A cysteine on a helix of the target, an anti-sigma factor antagonist from Streptomycetaceae, lay at the heart of the site addressed by this 66-residue minibinder. The structures were computed, and every reported effect on binding came from a computational interface score rather than an experiment.

Target sequence: MPSPPIIVRSTVADRAAVISVAGELDMETAPELRLAVSACLQQGPRSLSIDLSRVSFCDCSGLNALLRARRLTAEAGVRLRLLCPRPQLLALLANSDTAHCFTITRPGALPSLGHLVRPAHPPLQRRAG

Starting binder: DFDVEFLIEVFKRQKRKFKKYLKKGKLSPENIIFTKKLLKRLKKAIKKALGLDFDDDDEEEEEEEA

Predicted structure:
């Protein structure tokens, strides 16, 4: 049974950093995310988005890497967004009481959280506090 | 329904990963506490979704609260 490799790709353009993660985010692969976050932050971006739409599994080690990213971006004054976490990660965030730590953007999410999008209501999820 | 089956799958996989990494001795104390709390909350969510009217499970858990 092959372990799917994690794929971490990052770009920084116009001071907006984006990290795309695909595969399983766990203790063995979380260091790759942590390295990508650090590398992006060294470029001095104003924002960092982590695209989680292709993360099929995340465990607590993966979640800790995300929480570390939150701490590092906050210390650097960089706005962090988590993009499109799949249901498995959403279940972790909800059941670890950490969803409020993040600004989460969902694809076509229910309008119950942030009805005001850019045209009329941005689909931004605020940190619950 | 499938939420319960989904939560059970999440719980099982989290528990399996936790046991694996705990055996390796690679988890920080904070991660261990965090993971145990997550597993407990997932188990509670599963019990709630299953209609948790188990004979003594309410009494066992509520002992700490009461």
């Amino acid at each position: 049974m092959p372990s799917p490799p994690i794929i971490v790709r990052s770009t920084v353009a116009d001071r907006a950093a984006v990290i795309s993660v695909a595969g399983e985010l766990d203790m063995e692969t979380a260091p790759e995310l942590r390295l990508a976050v650090s590398a992006c932050l060294q470029q001095g971006p104003r924002s960092l988005s982590i695209d989680l739409s292709r993360v099929s599994f995340c465990d607590c080690s993966g979640l800790n890497a995300l929480l570390r990213a939150r701490r590092l971006t906050a210390e650097a004054g960089v706005r962090l967004r988590l993009l499109c976490p799949r249901p498995q990660l959403l279940a972790l965030l909800a059941n670890s009481d950490t969803a409020h730590c993040f600004t989460i953007t969902r694809p076509g999410a229910l309008p119950s959280l942030g009805h005001l999008v850019r045209p009329a209501h941005p689909p931004l999820q605020r940190r619950a506090g | 329904d499938f939420d319960v089956e989904f939560l059970i799958e999440v719980f099982k996989r989290q528990k399996r990963k936790f046991k694996k990494y705990l055996k390796k001795g690679k988890l920080s104390p904070e991660n261990i506490i965090f993971t145990k709390k997550l597993l407990k909350r997932l188990k509670k969510a599963i019990k709630k979704a299953l209609g948790l009217d188990f004979d003594d499970d309410d009494e066992e858990e509520e002992e700490e609260e009461a």

That cysteine, Cys60, was touched by Phe34, Thr35 and Leu38 of the binder's second helix, which continued toward the target's Asn95. The binder's first helix ran from the target's Pro87 and Gln88 past Phe57 to the loop holding Asp26 and Met27. Each trial made one or two substitutions in the template, the best design up to that point, initially the starting binder.

## Trial 1: K26Y and L42S

Together, K26Y and L42S ranked far lower than the template. The binder's loop residue Lys26 had rested against the target's Met27, and Leu42, in the second helix, against the target's Asn95. The variant could not be placed reliably, so its contacts were unknown. Serine offers much less nonpolar surface than leucine, but either substitution could have been responsible.

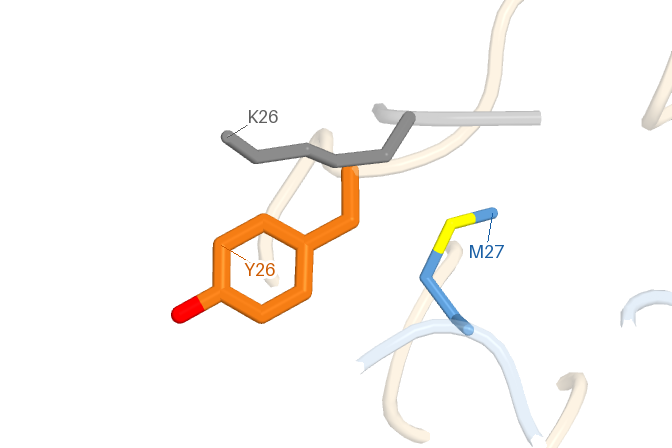
K26Y beside the target's Met27, with the old side chain in gray, the new one in orange and target residues in blue. Here and below, any dashes link polar atoms that lie close in one sampled model; the text goes by what most predictions agree on, which may be fewer bonds.

## Trial 2: Q14T and A45L

With Q14T and A45L, the modelled interaction became much weaker. Gln14, in the first helix, had hydrogen-bonded to the backbone of the target's Cys58 while touching Phe57, Asp59 and Leu92. Ala45, in the second, had only grazed the target's Asn95. No dependable binding arrangement emerged. Threonine may have been too short to reach that backbone, though the added bulk of leucine could also have mattered.

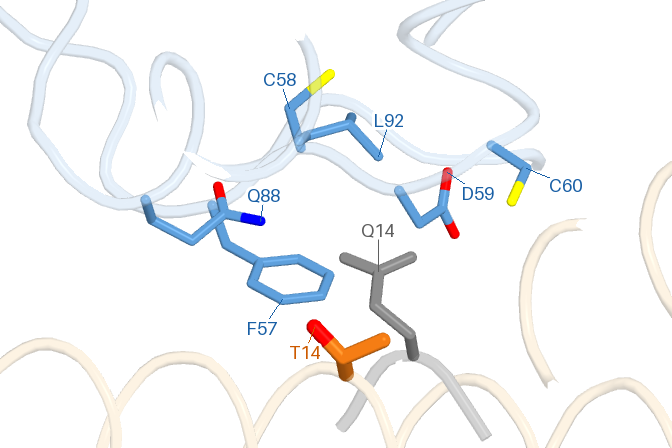
Q14T with the target's Phe57, Cys58, Asp59 and Leu92.

## Trial 3: F6M and R13I

Combining F6M with R13I gave a far poorer predicted binder. In the first helix, Phe6 had covered the target's Pro87 and Gln88, while Arg13 had formed a salt bridge with the target's Glu24 and leaned on Phe57. The variant's position was uncertain. Isoleucine cannot form a salt bridge, a plausible cost that was not separated from the loss of the aromatic ring.

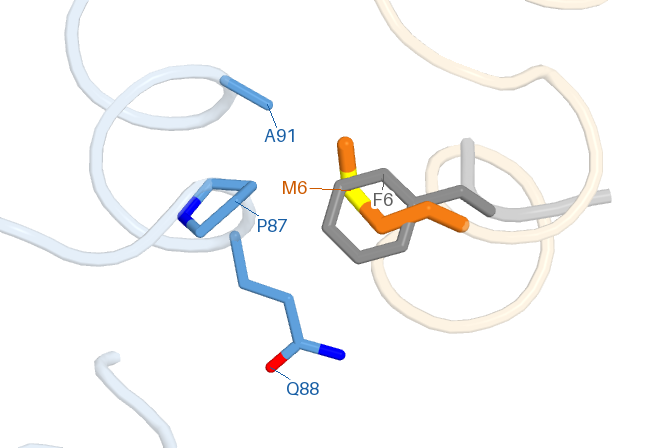
F6M near the target's Pro87, Gln88 and Ala91.

## Trial 4: N31L

The single substitution N31L ranked higher. Asn31, early in the second helix, had merely brushed the target's Cys60, Ser61 and Asn64, whereas leucine settled against all three. Leucine is similar in shape but nonpolar, so it probably covered the cysteine's surroundings without the cost of stripping water from an amide. This variant became the template.

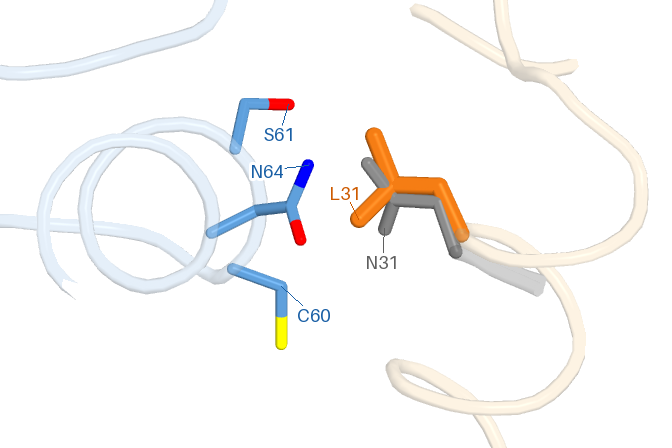
N31L with the target's Cys60, Ser61 and Asn64.

## Trial 5: R41Y and A45E

The pair R41Y and A45E was greatly inferior by the score. Both positions lay in the second helix facing the target's Asn95, which Arg41 had touched and hydrogen-bonded through its backbone, and which Ala45 had hardly reached. No reliable complex was obtained. A rigid tyrosine might not reproduce that bond, and glutamate might be repelled by the target's nearby Asp97, but neither idea was tested alone.

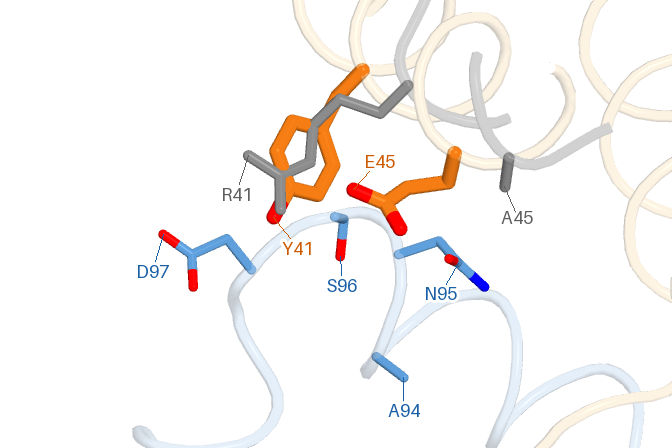
R41Y and A45E beside the target's Ala94, Asn95, Ser96 and Asp97.

## Trial 6: F2V and Y21R

A variant carrying F2V and Y21R was predicted to bind much more weakly. Phe2, near the binder's N terminus, had lain across the target's Pro87, Leu90 and Ala91, and Tyr21, in the first helix, against the target's Met27 and Glu28. The new arrangement could not be trusted. Aromatic rings were removed from both ends of the interface at once, leaving their separate contributions unresolved.

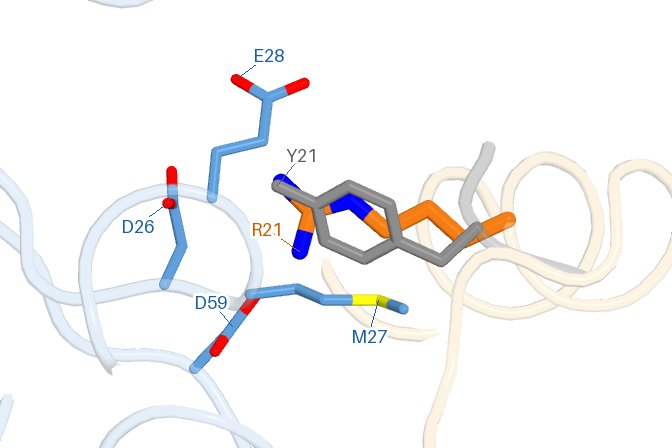
Y21R, with the variant laid onto the earlier design's pose, near the target's Asp26, Met27, Glu28 and Asp59.

## Trial 7: Q14F

On its own, Q14F ranked far lower. Phenylalanine kept glutamine's contacts with the target's Asp59 and Leu92 and reached Cys60, but gave up Phe57 and the hydrogen bond to the Cys58 backbone. The binder's Leu38 also left the target's Cys60, and its Lys24 lost a salt bridge to the target's Glu28. Nonpolar contact apparently could not replace the backbone bond, and the ring may have crowded its neighbors.

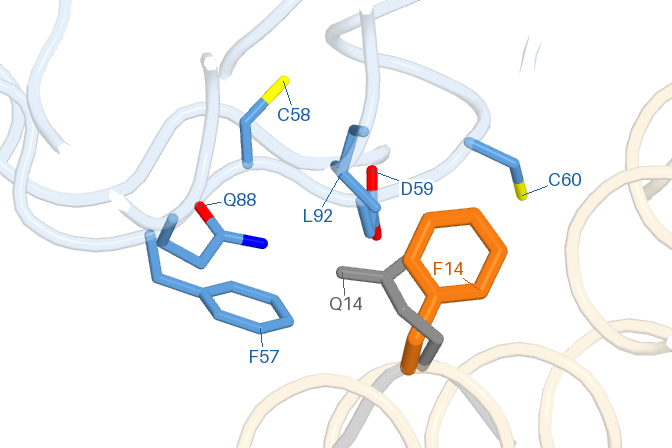
Q14F among the target's Phe57, Cys58, Asp59, Cys60 and Leu92.

## Trial 8: F6Y and Q14M

Introducing F6Y and Q14M weakened the modelled interaction sharply, and no credible placement was found. The first added a hydroxyl to the ring that had faced the target's Pro87 and Gln88. The second kept roughly glutamine's length but removed the amide, the likely link to the target's Cys58 backbone. That fitted the other results at binder position 14, although tyrosine could have contributed.

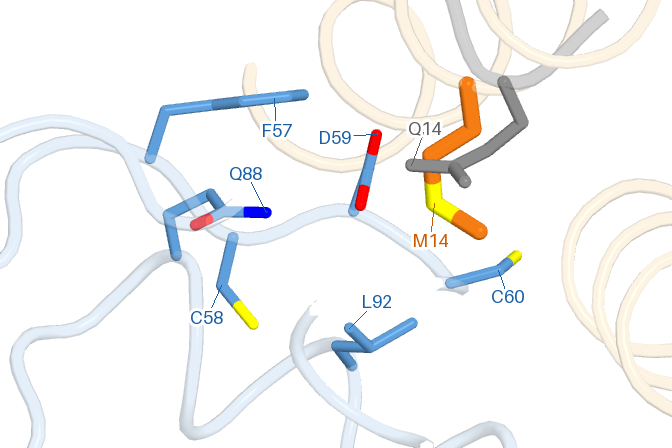
Q14M with the target's Phe57, Cys58, Asp59 and Leu92.

## Trial 9: Q14A

Q14A produced a much poorer predicted binder, again without a well-defined complex. Alanine could neither reach the target's Cys58 backbone nor fill the space by Phe57 and Leu92. Since a small side chain fared badly here, as a large one had, crowding could not be the whole explanation. Every replacement tried lacked glutamine's long reach to a polar tip, which suggested that its hydrogen bond anchored the first helix.

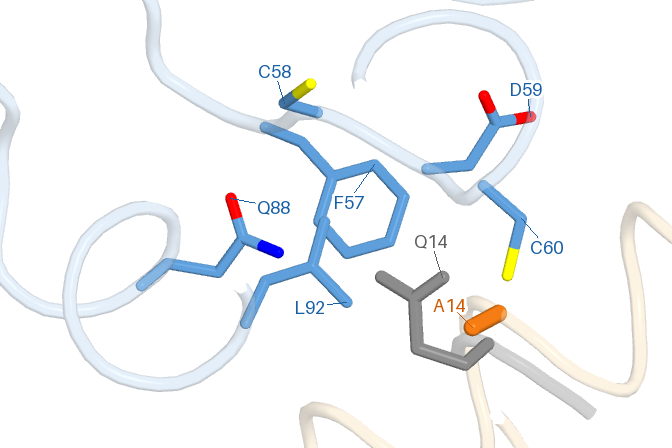
Q14A facing the target's Phe57, Cys58, Asp59 and Leu92.

## Trial 10: T35F and R41N

The combination of T35F and R41N was superior by the score and became the template. In the second helix, Phe35 kept threonine's contact with the target's Cys60 and extended to Asp59. Asn41 preserved both arginine's contact with the target's Asn95 and its backbone hydrogen bond, so a positive charge was not required there. Broader coverage by the ring may have helped, but neither substitution was isolated. The gain came despite lost contacts between the binder's Lys24, Phe34 and Leu38 and the target's Glu28, Thr98 and Ser96, respectively.

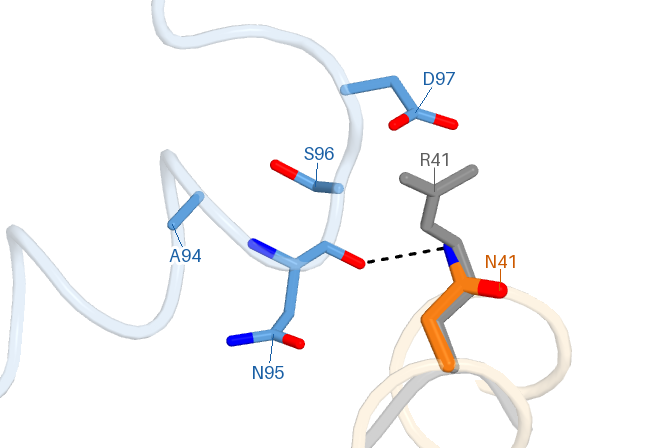
R41N beside the target's Ala94, Asn95, Ser96 and Asp97.

## Trial 11: L27N

After L27N, predicted binding was far weaker. Leu27, in the loop between the binder's helices, had nestled against the target's Met27, while asparagine made no lasting target contact. The binder's Lys26 also left that methionine, and its Gln14 left the target's Leu92. New contacts from the binder's Lys17 and Lys24, including the restored salt bridge to the target's Glu28, did not compensate. A nonpolar side chain probably suited the methionine and may have steadied the loop.

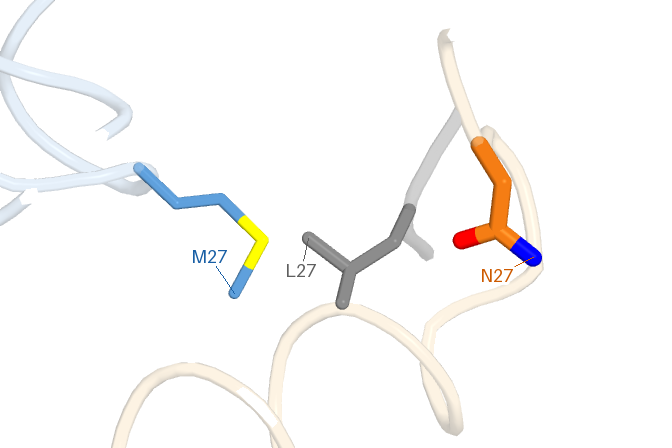
L27N next to the target's Met27.

## Trial 12: K26E

K26E left the ranking essentially unchanged and was not carried forward. Glutamate only skimmed the target's Met27, where lysine had made fuller contact, and the binder's Tyr21 gained a hydrogen bond to that methionine's backbone. These shifts may have offset each other, or charge at this loop position may simply have mattered little.

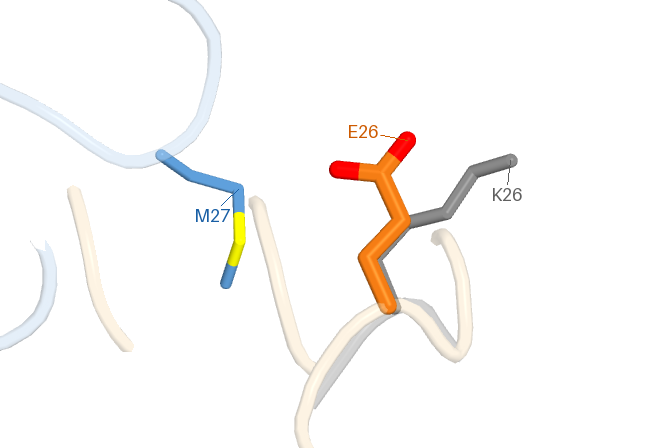
K26E next to the target's Met27.

## Trial 13: F34M

With F34M, the modelled interaction grew stronger, and the variant became the template. Phe34, in the second helix, had touched the target's Cys60, Leu63, Asn64, Leu67 and Ser96. Methionine kept the first three, and the binder's Gln14 lost contact with the target's Leu92. The contacts did not explain the gain, though a flexible nonpolar chain may have fitted more comfortably than a rigid ring.

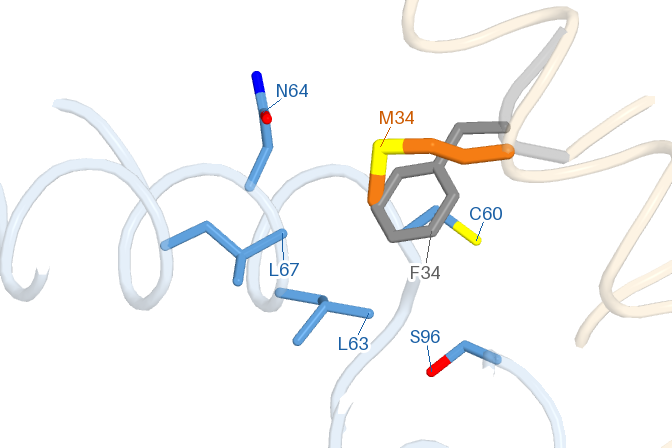
F34M with the target's Cys60, Leu63, Asn64, Leu67 and Ser96.

## Trial 14: F35M and N41D

Pairing F35M with N41D dropped the design far below the template. Met35 still met the target's Cys60 but no longer Asp59. Asp41 lost the hydrogen bond to the target's Asn95 backbone and scarcely reached that residue. Unlike arginine and asparagine, charged aspartate cannot donate a side-chain hydrogen bond, and it would sit near the target's acidic Asp97. Either substitution, or both, could explain the decline.

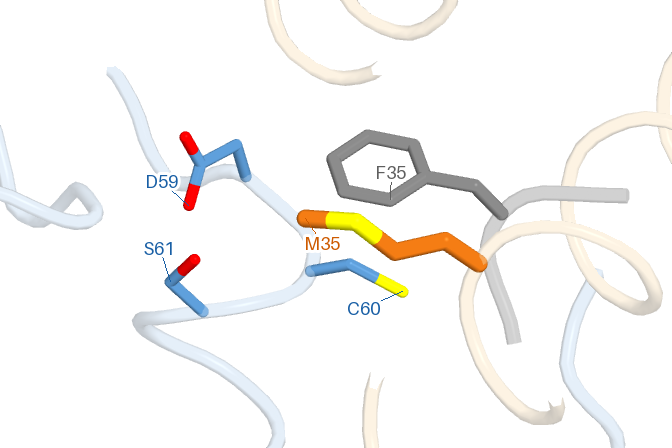
F35M beside the target's Asp59, Cys60 and Ser61.

## Trial 15: L42D

L42D was inferior by the score. In the second helix, aspartate traded leucine's nonpolar contact with the target's Asn95 for a hydrogen bond to the same residue. That bond presumably did not repay the lost coverage and the cost of partly burying a charge. Aspartate also tends to support a helix less well than leucine.

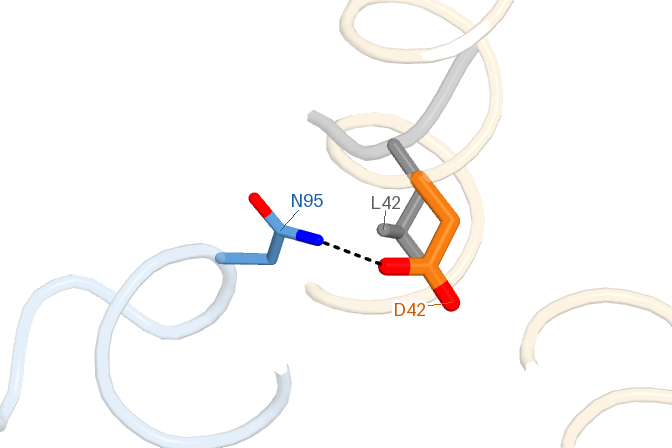
L42D beside the target's Asn95.

## Trial 16: F6L and L38V

The variant with F6L and L38V was predicted to bind more tightly and became the template. Leu6 retained phenylalanine's contacts with the target's Pro87 and Gln88. Val38 kept the target's Cys60 and Leu92 while exchanging Asn95 for Ser96. The binder's Phe2, Val10 and Lys17 gained contacts with the target's Ala94, Gln88 and Asp59, respectively, while Phe2 left Pro87 and Met34 left Asn64. Smaller nonpolar side chains may have let the helices reseat, but the credit could not be divided between them.

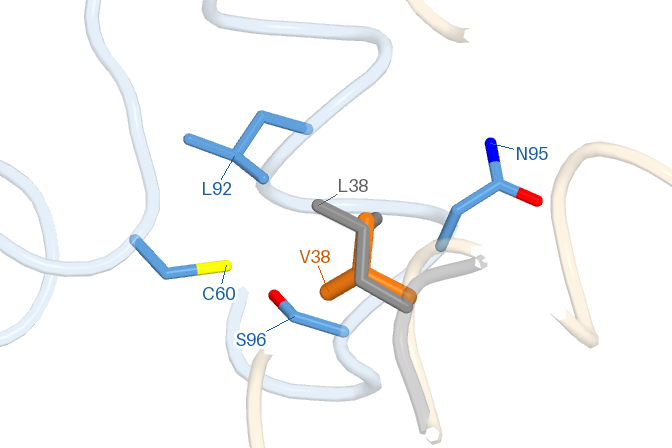
L38V among the target's Cys60, Leu92, Asn95 and Ser96.

## The resulting design

The best design overall carried F6L, N31L, F34M, T35F, L38V and R41N. It ranked far higher than the starting binder, and its interface was predicted with confidence.

Final binder: DFDVELLIEVFKRQKRKFKKYLKKGKLSPELIIMFKKVLKNLKKAIKKALGLDFDDDDEEEEEEEA

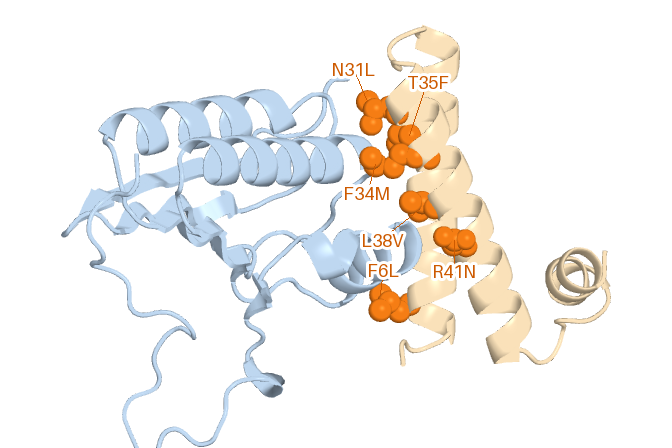
The whole final complex, with the target in pale blue, the binder in pale orange and side chains differing from the start as orange spheres.

The predictions favored a nonpolar cluster around the target's Cys60, supplied by the binder's Leu31, Met34, Phe35 and Val38, with fit apparently mattering more than bulk. They also favored leucine at binder positions 27 and 42, although Leu27's contact with the target's Met27 was not evident in the final model. The binder's Phe2 and Leu6 covered the target's helix from Pro87 to Ala94.

Among polar contacts, the predictions most clearly favored the binder's Gln14, bonded to the target's Cys58 backbone. At binder position 41, asparagine or arginine kept the bond to the target's Asn95 backbone. The final model also paired the binder's Arg13, Lys17 and Lys37 with the target's Glu24, Asp26 and Asp97, and had its Tyr21 hydrogen-bonding to the target's Met27 and Asp59, though none of these positions was varied alone. The predictions argued against replacing Gln14, putting asparagine at binder position 27, or placing acidic side chains opposite the target's Asn95, where the clearest evidence came from L42D.